# Designing a nanobody against MobC

The target was MobC, a mobilization protein from Brucellaceae, and the sequence used may be one domain of it. The site was a helical surface where hydrophobic side chains lie among histidines and charged residues.

Target sequence: MPAQGHRKPVHSRRDKQMTFWVTAAERDRIRENAERAGVSPSAFVRGLALGKPMTAKPQGEAKELLRQLNRIGNNLQQLQRHAHMIGPSVFECLTHVYARVDAALAQWATGAVSIVLAPELITRLAHAGAVVNQLAHQANSRKPVTESDLLCALHDLTEKLLPVMR

Starting nanobody: EVQLQASGGGLVQAGGSLRLSCAASRSFSNVLGMGWYRQAPGKQRELVASIDTGGNTAYPDSVKGRFAISRDNAENTVYLQMNSLKPEDTAVYYCNTIFLSFESFWGQGTQVTVSS

Folding the sequences together gives this model.
């Protein structure tokens, strides 16, 4: 890699060729991996060689999981802003769960996770997330949110998060 | 590794009481939650009681006022007192502990059967 020597033109052309030999099995594997990442084989190899993360396109269940994790994260963050309603130990639990949801988002968004998702996992997570969402709405509407309700929601949410985290 | 031993289940008439115990192989420091789930045949497992490190307790509406969770830190044991039992409380009850490290441990189930 040149020492950041590319000038700042409006575009950077790829006009230099590199070649290398592979076995038939290696070629097929590279093509399969590139297809999962949604890019050409040459872009896939170039990206990996330059240290770029090459992620699979979000599909079906993974896309829905990311949507649910984003929703849950947003609602947990809203609950954190209402810290005056909860005691320190439940707030600590809330903070830990939020950090873990954020980590799961990063893992799934980058494609670093290869776990096969059963639709039932996403449905159960969505149900636990709906409870958290209801509590966040109550807090935003200045309605009471008890530590009991929040603890119950956090415990159950965490149990349903575990299968999608490592 | 934490081992959880659940006990205290059995057959009881509607309106009766049972006390479940869950003994842990080590202390309950730094838990996100510990408590009890139940699973009736053909139904999903549901949380019925939770207690955190600070002693805050939580219950879903289906058991509020009837179930009470408590802990004995000296014995590393969590208890579930179940009062005014109904036939719909019939299930296998499991204790669970989730640490702030997100390590989760489950006890073996104990059957609770409430006859009408």
């Amino acid at each position: 890699m040149p020492a950041q020597g590319h000038r700042k033109p409006v575009h950077s052309r790829r006009d230099k060729q590199m070649t290398f030999w592979v076995t038939a099995a290696e070629r097929d594997r590279i093509r399969e991996n590139a297809e999962r990442a949604g890019v050409s084989p040459s872009a896939f190899v170039r990206g990996l060689a330059l240290g770029k993360p090459m992620t699979a396109k979000p599909q079906g269940e993974a896309k829905e999981l990311l949507r649910q994790l984003n929703r849950i994260g947003n609602n947990l963050q809203q609950l954190q802003r209402h810290a005056h309603m909860i005691g320190p130990s439940v707030f600590e639990c809330l903070t830990h769960v939020y950090a873990r949801v954020d980590a799961a988002l990063a893992q799934w968004a980058t494609g670093a996770v290869s776990i096969v998702l059963a639709p039932e996992l996403i449905t159960r997570l969505a149900h636990a997330g709906a409870v958290v969402n209801q509590l966040a709405h109550q807090a935003n509407s200045r309605k009471p949110v008890t530590e009991s309700d929040l603890l119950c929601a956090l415990h159950d949410l965490t149990e349903k998060l575990l299968p999608v985290m490592r | 590794e934490v081992q959880l031993q659940a006990s205290g289940g059995g057959l009881v008439q509607a309106g009766g009481s049972l006390r479940l115990s869950c003994a842990a192989s080590r202390s309950f420091s730094n838990v996100l939650g510990m408590g009890w789930y139940r699973q009736a045949p053909g139904k999903q497992r549901e949380l019925v009681a939770s207690i955190d490190t600070g002693g805050n307790t939580a219950y879903p509406d289906s058991v509020k006022g009837r179930f009470a969770i408590s802990r004995d830190n000296a014995e590393n044991t969590v208890y579930l007192q179940m009062n005014s039992l109904k036939p719909e409380d019939t299930a296998v009850y499991y204790c669970n502990t989730i640490f702030l490290s997100f390590e989760s441990f489950w006890g073996q189930g104990t059957q609770v059967t409430v006859s009408s």

Every structure and binding effect described here was predicted by computer, not measured. Residues are numbered sequentially along each chain, not by an antibody scheme.

At the start, the nanobody's Ser50 and Asn96 hydrogen-bonded to target His155. Its Leu100 and Phe102, in CDR3, rested against target His96, while framework residues Tyr37 and Lys64 paired with target Asp156 and Asp149. Each step changed the working design, the best one so far.

## S50T

This CDR2 swap was expected to give a stronger binder, and it became the working design. Like serine, Thr50 hydrogen-bonded to target His155, but it also packed against target Leu151 and Cys152. The extra methyl probably filled a small gap while the hydroxyl kept its partner. Elsewhere, the binder gained a contact with target Met165 and lost those from its Gln44 and Thr57.

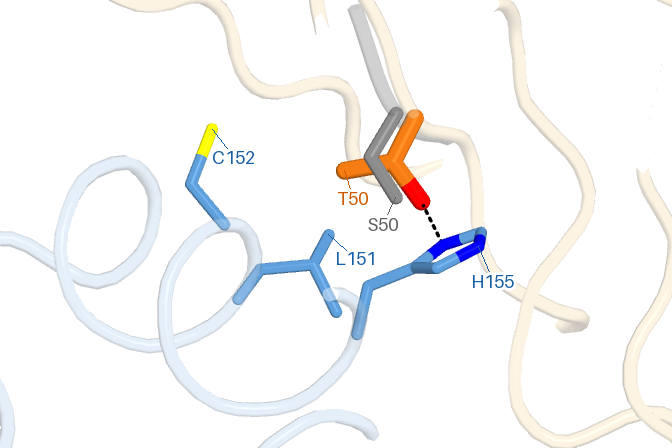
S50T beside target Leu151, Cys152 and His155, with the old side chain gray, the new one orange and the target blue. Each close-up shows one of several predicted models, with close polar atoms joined by dashes; only those that persist from model to model count as bonds in the text.

## F102K

With lysine at this CDR3 position, the nanobody was far less likely to bind, by the model. Phe102 had lain against target His96, Arg100, Thr158, Leu162 and Met165, whereas the variant could not be placed reliably. A positive charge so near target Arg100 may have been unwelcome.

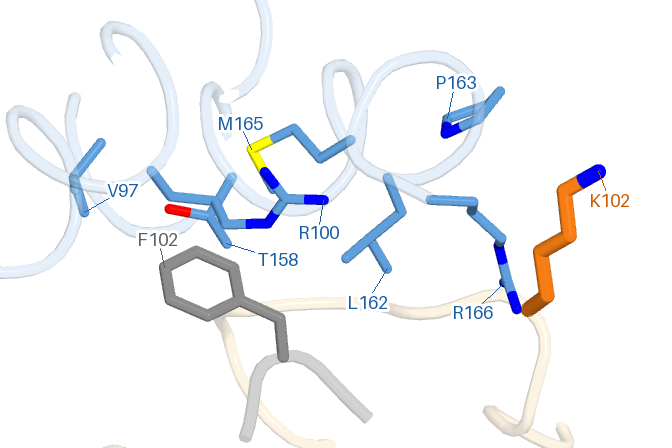
F102K overlaid on the earlier pose, near target Arg100, Thr158 and Leu162.

## T50I/A58V

These CDR2 swaps were expected to make a much weaker binder, and left no dependable structure. Isoleucine could not supply Thr50's hydrogen bond to target His155, and valine added bulk where Ala58 already met target Ser148 and Leu151. Either could have been responsible.

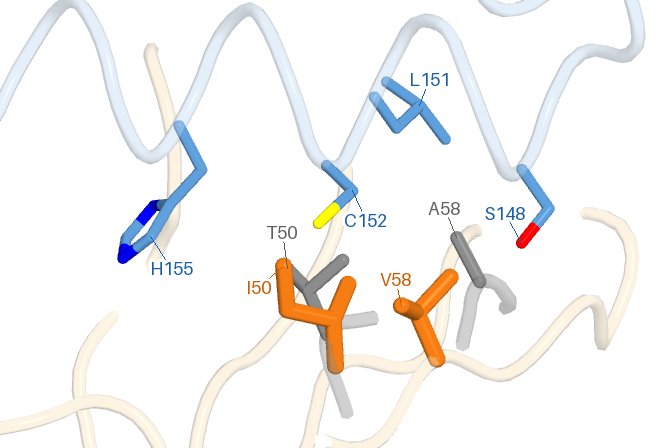
T50I/A58V with target Ser148, Leu151, Cys152 and His155.

## G35T/F102L

By the model, this pair made binding far less likely. Gly35, in CDR1, had only grazed target His155, and threonine may have crowded that spot. Leucine replaced the ring that had covered the patch around target Leu162. With the complex uncertain, the two effects could not be separated.

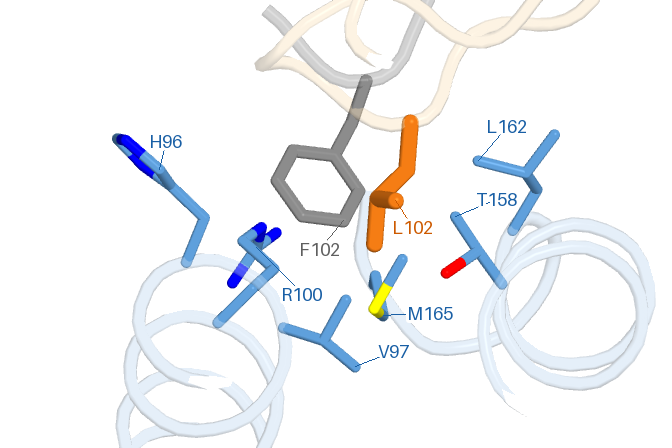
F102L overlaid on the earlier pose, near target His96, Arg100 and Leu162.

## L32K/G33I

A much weaker binder was expected from these CDR1 swaps. Leu32 had rested on target Cys93, and Gly33 had brushed target His155. Lysine put a charge at a hydrophobic contact and isoleucine added bulk, but no trustworthy structure emerged to show which mattered.

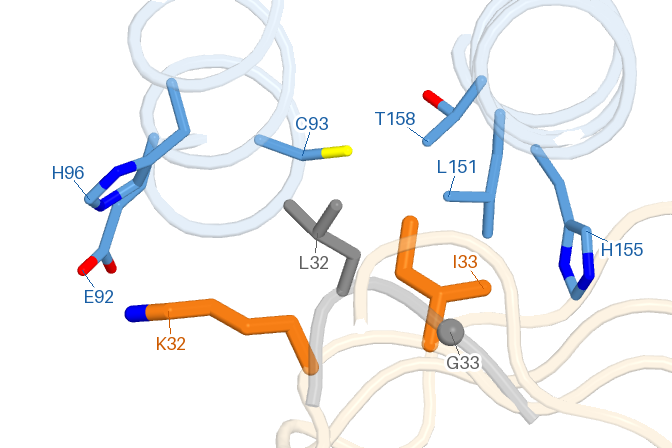
L32K/G33I overlaid on the earlier pose, near target Cys93, His96 and His155.

## I98L

Exchanging one isomer for another in CDR3 left the design far less likely to bind, by the model, with no convincing placement. Ile98 had fitted against target His155, Thr158 and Glu159. Leucine is similarly hydrophobic but branches one carbon farther out, so shape was probably the issue.

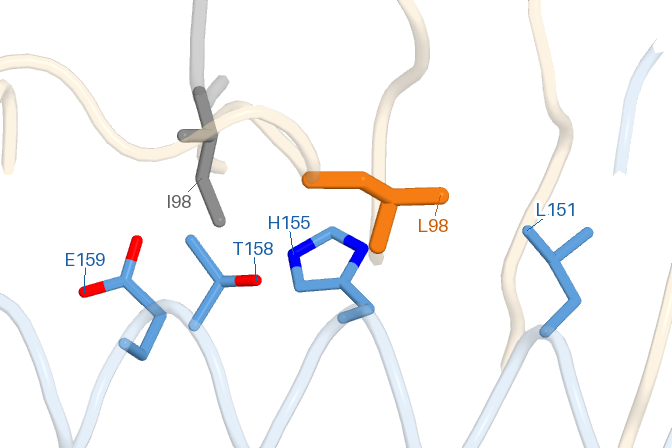
I98L overlaid on the earlier pose, near target His155, Thr158 and Glu159.

## M34D/T50S

This variant was expected to be a far weaker binder, and its position on the target was unresolved. Serine gave up Thr50's methyl, but the starting design had docked with serine there. Suspicion therefore fell on Asp34. The CDR1 methionine had hardly reached target His155, and this position usually points into a nanobody's core, where charge is costly.

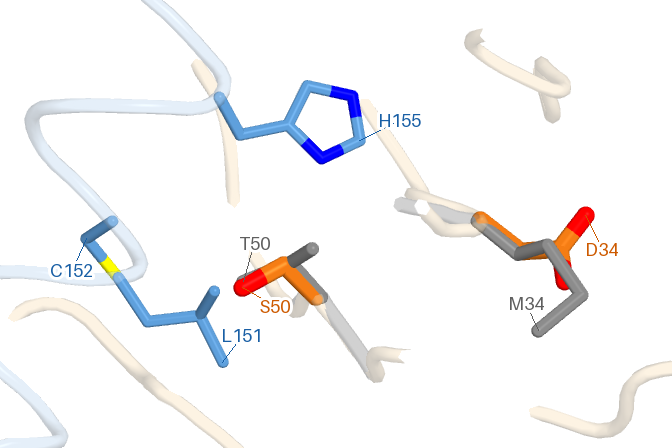
M34D/T50S overlaid on the earlier pose, near target Leu151, Cys152 and His155.

## G35N/T50F

The model rated binding far less likely here and settled on no clear arrangement. Both swaps enlarged binder residues beside target His155. Phenylalanine also removed the hydroxyl that had bonded to that histidine, so crowding, the missing bond or both may have hurt.

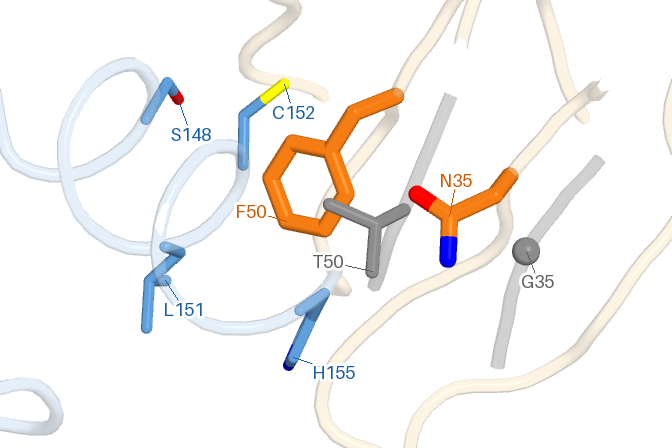
G35N/T50F with target Leu151, Cys152 and His155.

## S104D

Aspartate at this CDR3 position was expected to yield a much weaker binder. Ser104 had hydrogen-bonded to target Glu159, and the variant had no reliable fit. Two carboxylates side by side would probably repel each other.

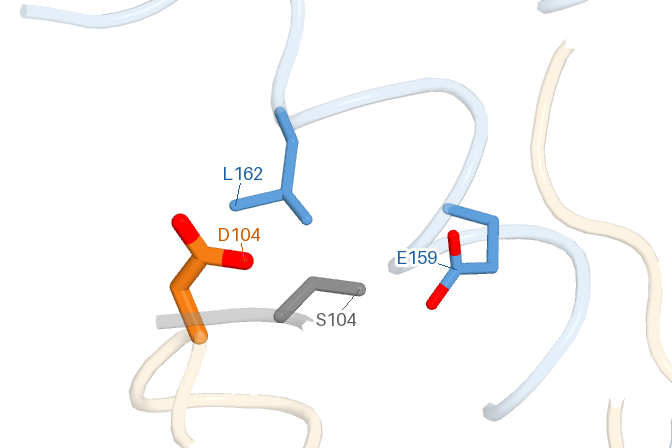
S104D with target Glu159 and Leu162.

## A58G/L100K

Together, these swaps made the nanobody far more likely to bind, by the model, and both entered the working design. In CDR3, Leu100 had packed on target His96, while Lys100 formed a salt bridge with target Glu92. In CDR2, glycine gave up most of Ala58's contact with target Ser148 and Leu151, and the backbone of neighboring Tyr59 gained a hydrogen bond to that serine.

Charge pairing and a closer backbone approach were both plausible reasons, though neither swap was tested alone. The gain came despite binder Asp61 moving near the like-charged target Asp149.

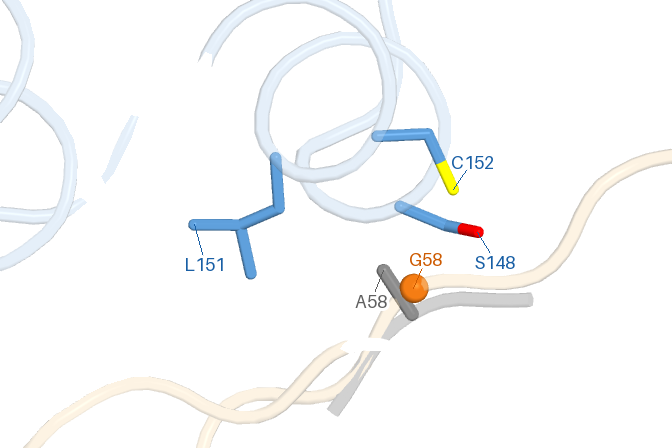
A58G with target Ser148, Leu151 and Cys152.

## K100R

Arginine was expected to give about as strong a binder, so lysine stayed. Arg100 on the binder kept the salt bridge to target Glu92 and added packing and a backbone hydrogen bond with target His96, while binder Asn56 lost touch with target Val90. Either positive side chain seemed to serve.

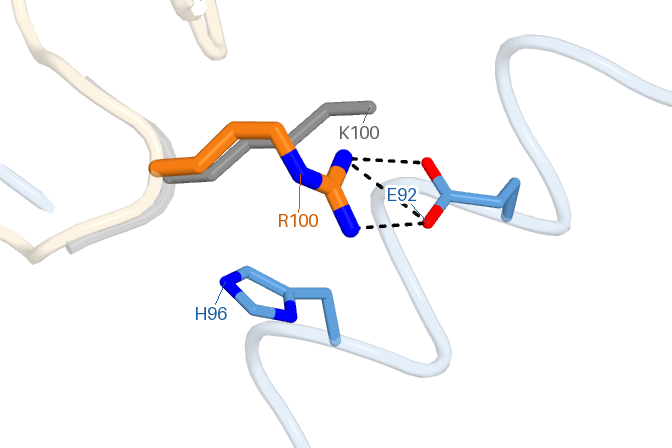
K100R with target Glu92 and His96.

## G54A

By the model, this CDR2 swap left binding about as likely as before, and it was not kept. Glycine and alanine both merely skimmed target Ser89. Binder Lys100 lost its salt bridge and Phe102 its contact with target Val97, suggesting that neither was decisive alone.

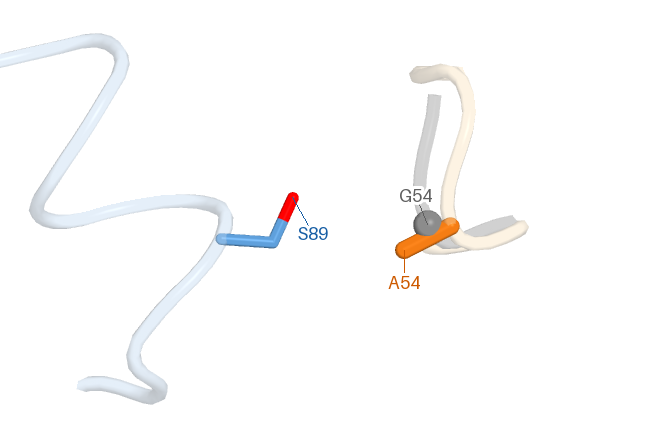
G54A with target Ser89.

## G33I

On its own, this CDR1 swap was expected to produce a stronger binder, and it joined the working design. Ile33 packed on target His155, which glycine had scarcely reached. Binder Asp52 gained a hydrogen bond to the backbone of target Val90, and binder Asp61 moved clear of target Asp149. In exchange, the binder's Ile98 left His155 and its Asn96 lost a bond to target Glu159.

Isoleucine probably filled spare room beside the histidine. That pointed to lysine as the trouble in L32K/G33I, although the working design had changed since then.

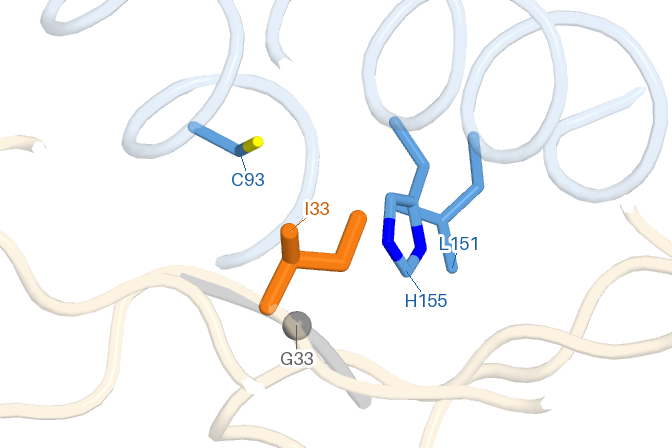
G33I with target Cys93, Leu151 and His155.

## F102N

The variant was about as likely to bind, by the model, and phenylalanine was retained. Asn102 touched only target Arg100, giving up target His96, Thr158 and Leu162, while binder Lys100 gained a backbone hydrogen bond with His96. The ring was apparently dispensable in this design, consistent with charge having been the problem in F102K.

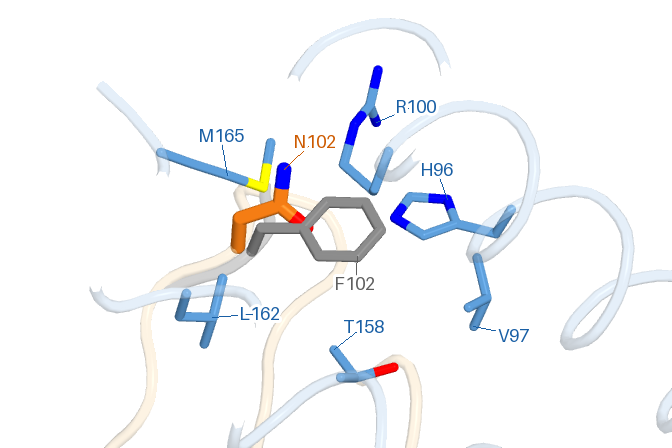
F102N with target His96, Arg100, Thr158 and Leu162.

## M34F/T50Q

A far weaker binder was expected from this pair, which could not be docked with confidence. Glutamine can hydrogen-bond, but may have been too long for Thr50's niche among target Leu151, Cys152 and His155. Phenylalanine, replacing a methionine with little target contact, may have strained the nanobody's core.

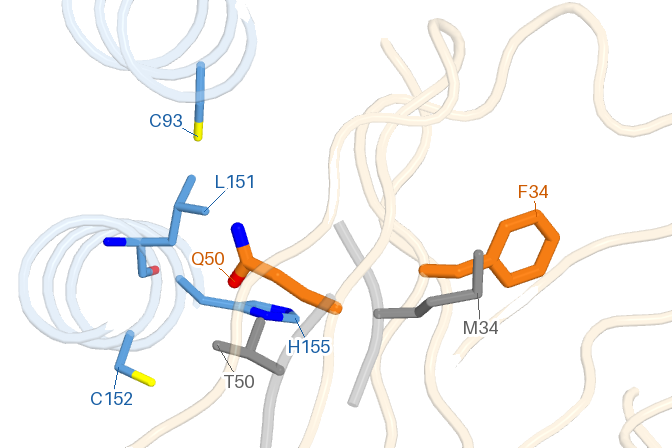
M34F/T50Q with target Leu151, Cys152 and His155.

## G35L/T57V

These swaps made binding much less likely, by the model, and left the complex undefined. Gly35 had only brushed target His155, as Thr57 in CDR2 had target Ser148 and Leu151, so lost contacts explained little. Every replacement of Gly35 fared badly, hinting at limited room, but each came with a second swap.

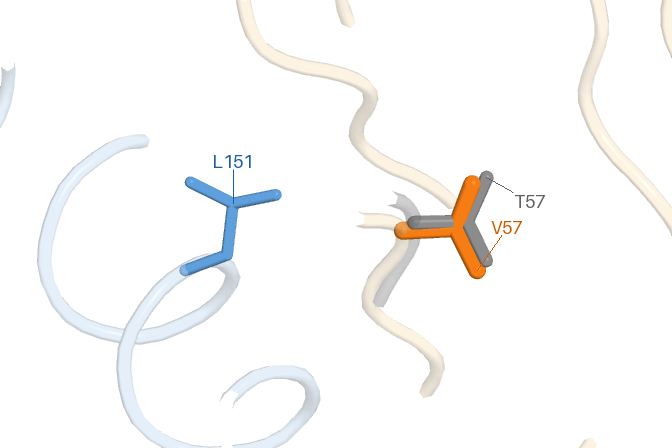
T57V overlaid on the earlier pose, near target Leu151.

## The resulting design

The best design carried G33I/S50T/A58G/L100K. It was expected to be a far stronger binder than the starting nanobody, and its interface was predicted with confidence.

Final sequence: EVQLQASGGGLVQAGGSLRLSCAASRSFSNVLIMGWYRQAPGKQRELVATIDTGGNTGYPDSVKGRFAISRDNAENTVYLQMNSLKPEDTAVYYCNTIFKSFESFWGQGTQVTVSS

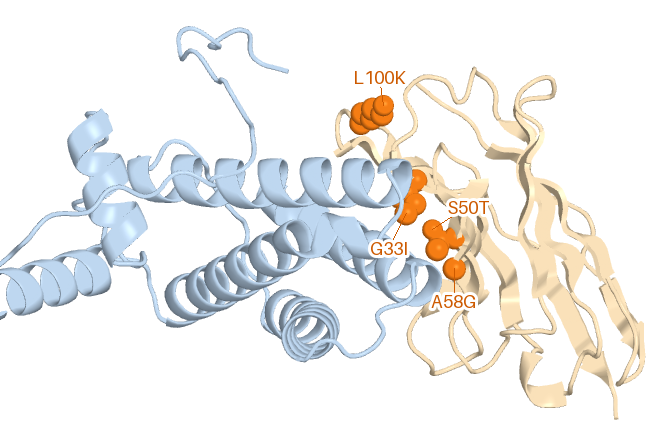
The final complex, with the target pale blue, the binder pale orange and side chains that differ from the start as orange spheres.

## What this target wants

The predictions favored a close fit around target His155. On the binder, that meant hydrophobic Ile33, a small hydroxyl-bearing Thr50 and a hydrogen bond from Asn96, with Tyr37 and Leu47 packing alongside. Next to them, Ile98 suited target Thr158.

Around that center, the model favored binder Gly58 together with a positive residue at 100, facing target Glu92. Binder Asp52 and Asn56 supplied hydrogen bonds to target Ser89, and Lys64 paired with target Asp149. Binder position 102 accepted phenylalanine or asparagine.

The predictions argued against lysine at binder position 102, aspartate at 104 and leucine at 98. With less certainty, since these changes came in pairs, they also discouraged lysine at 32, larger residues at 50 and replacing Met34 or Gly35.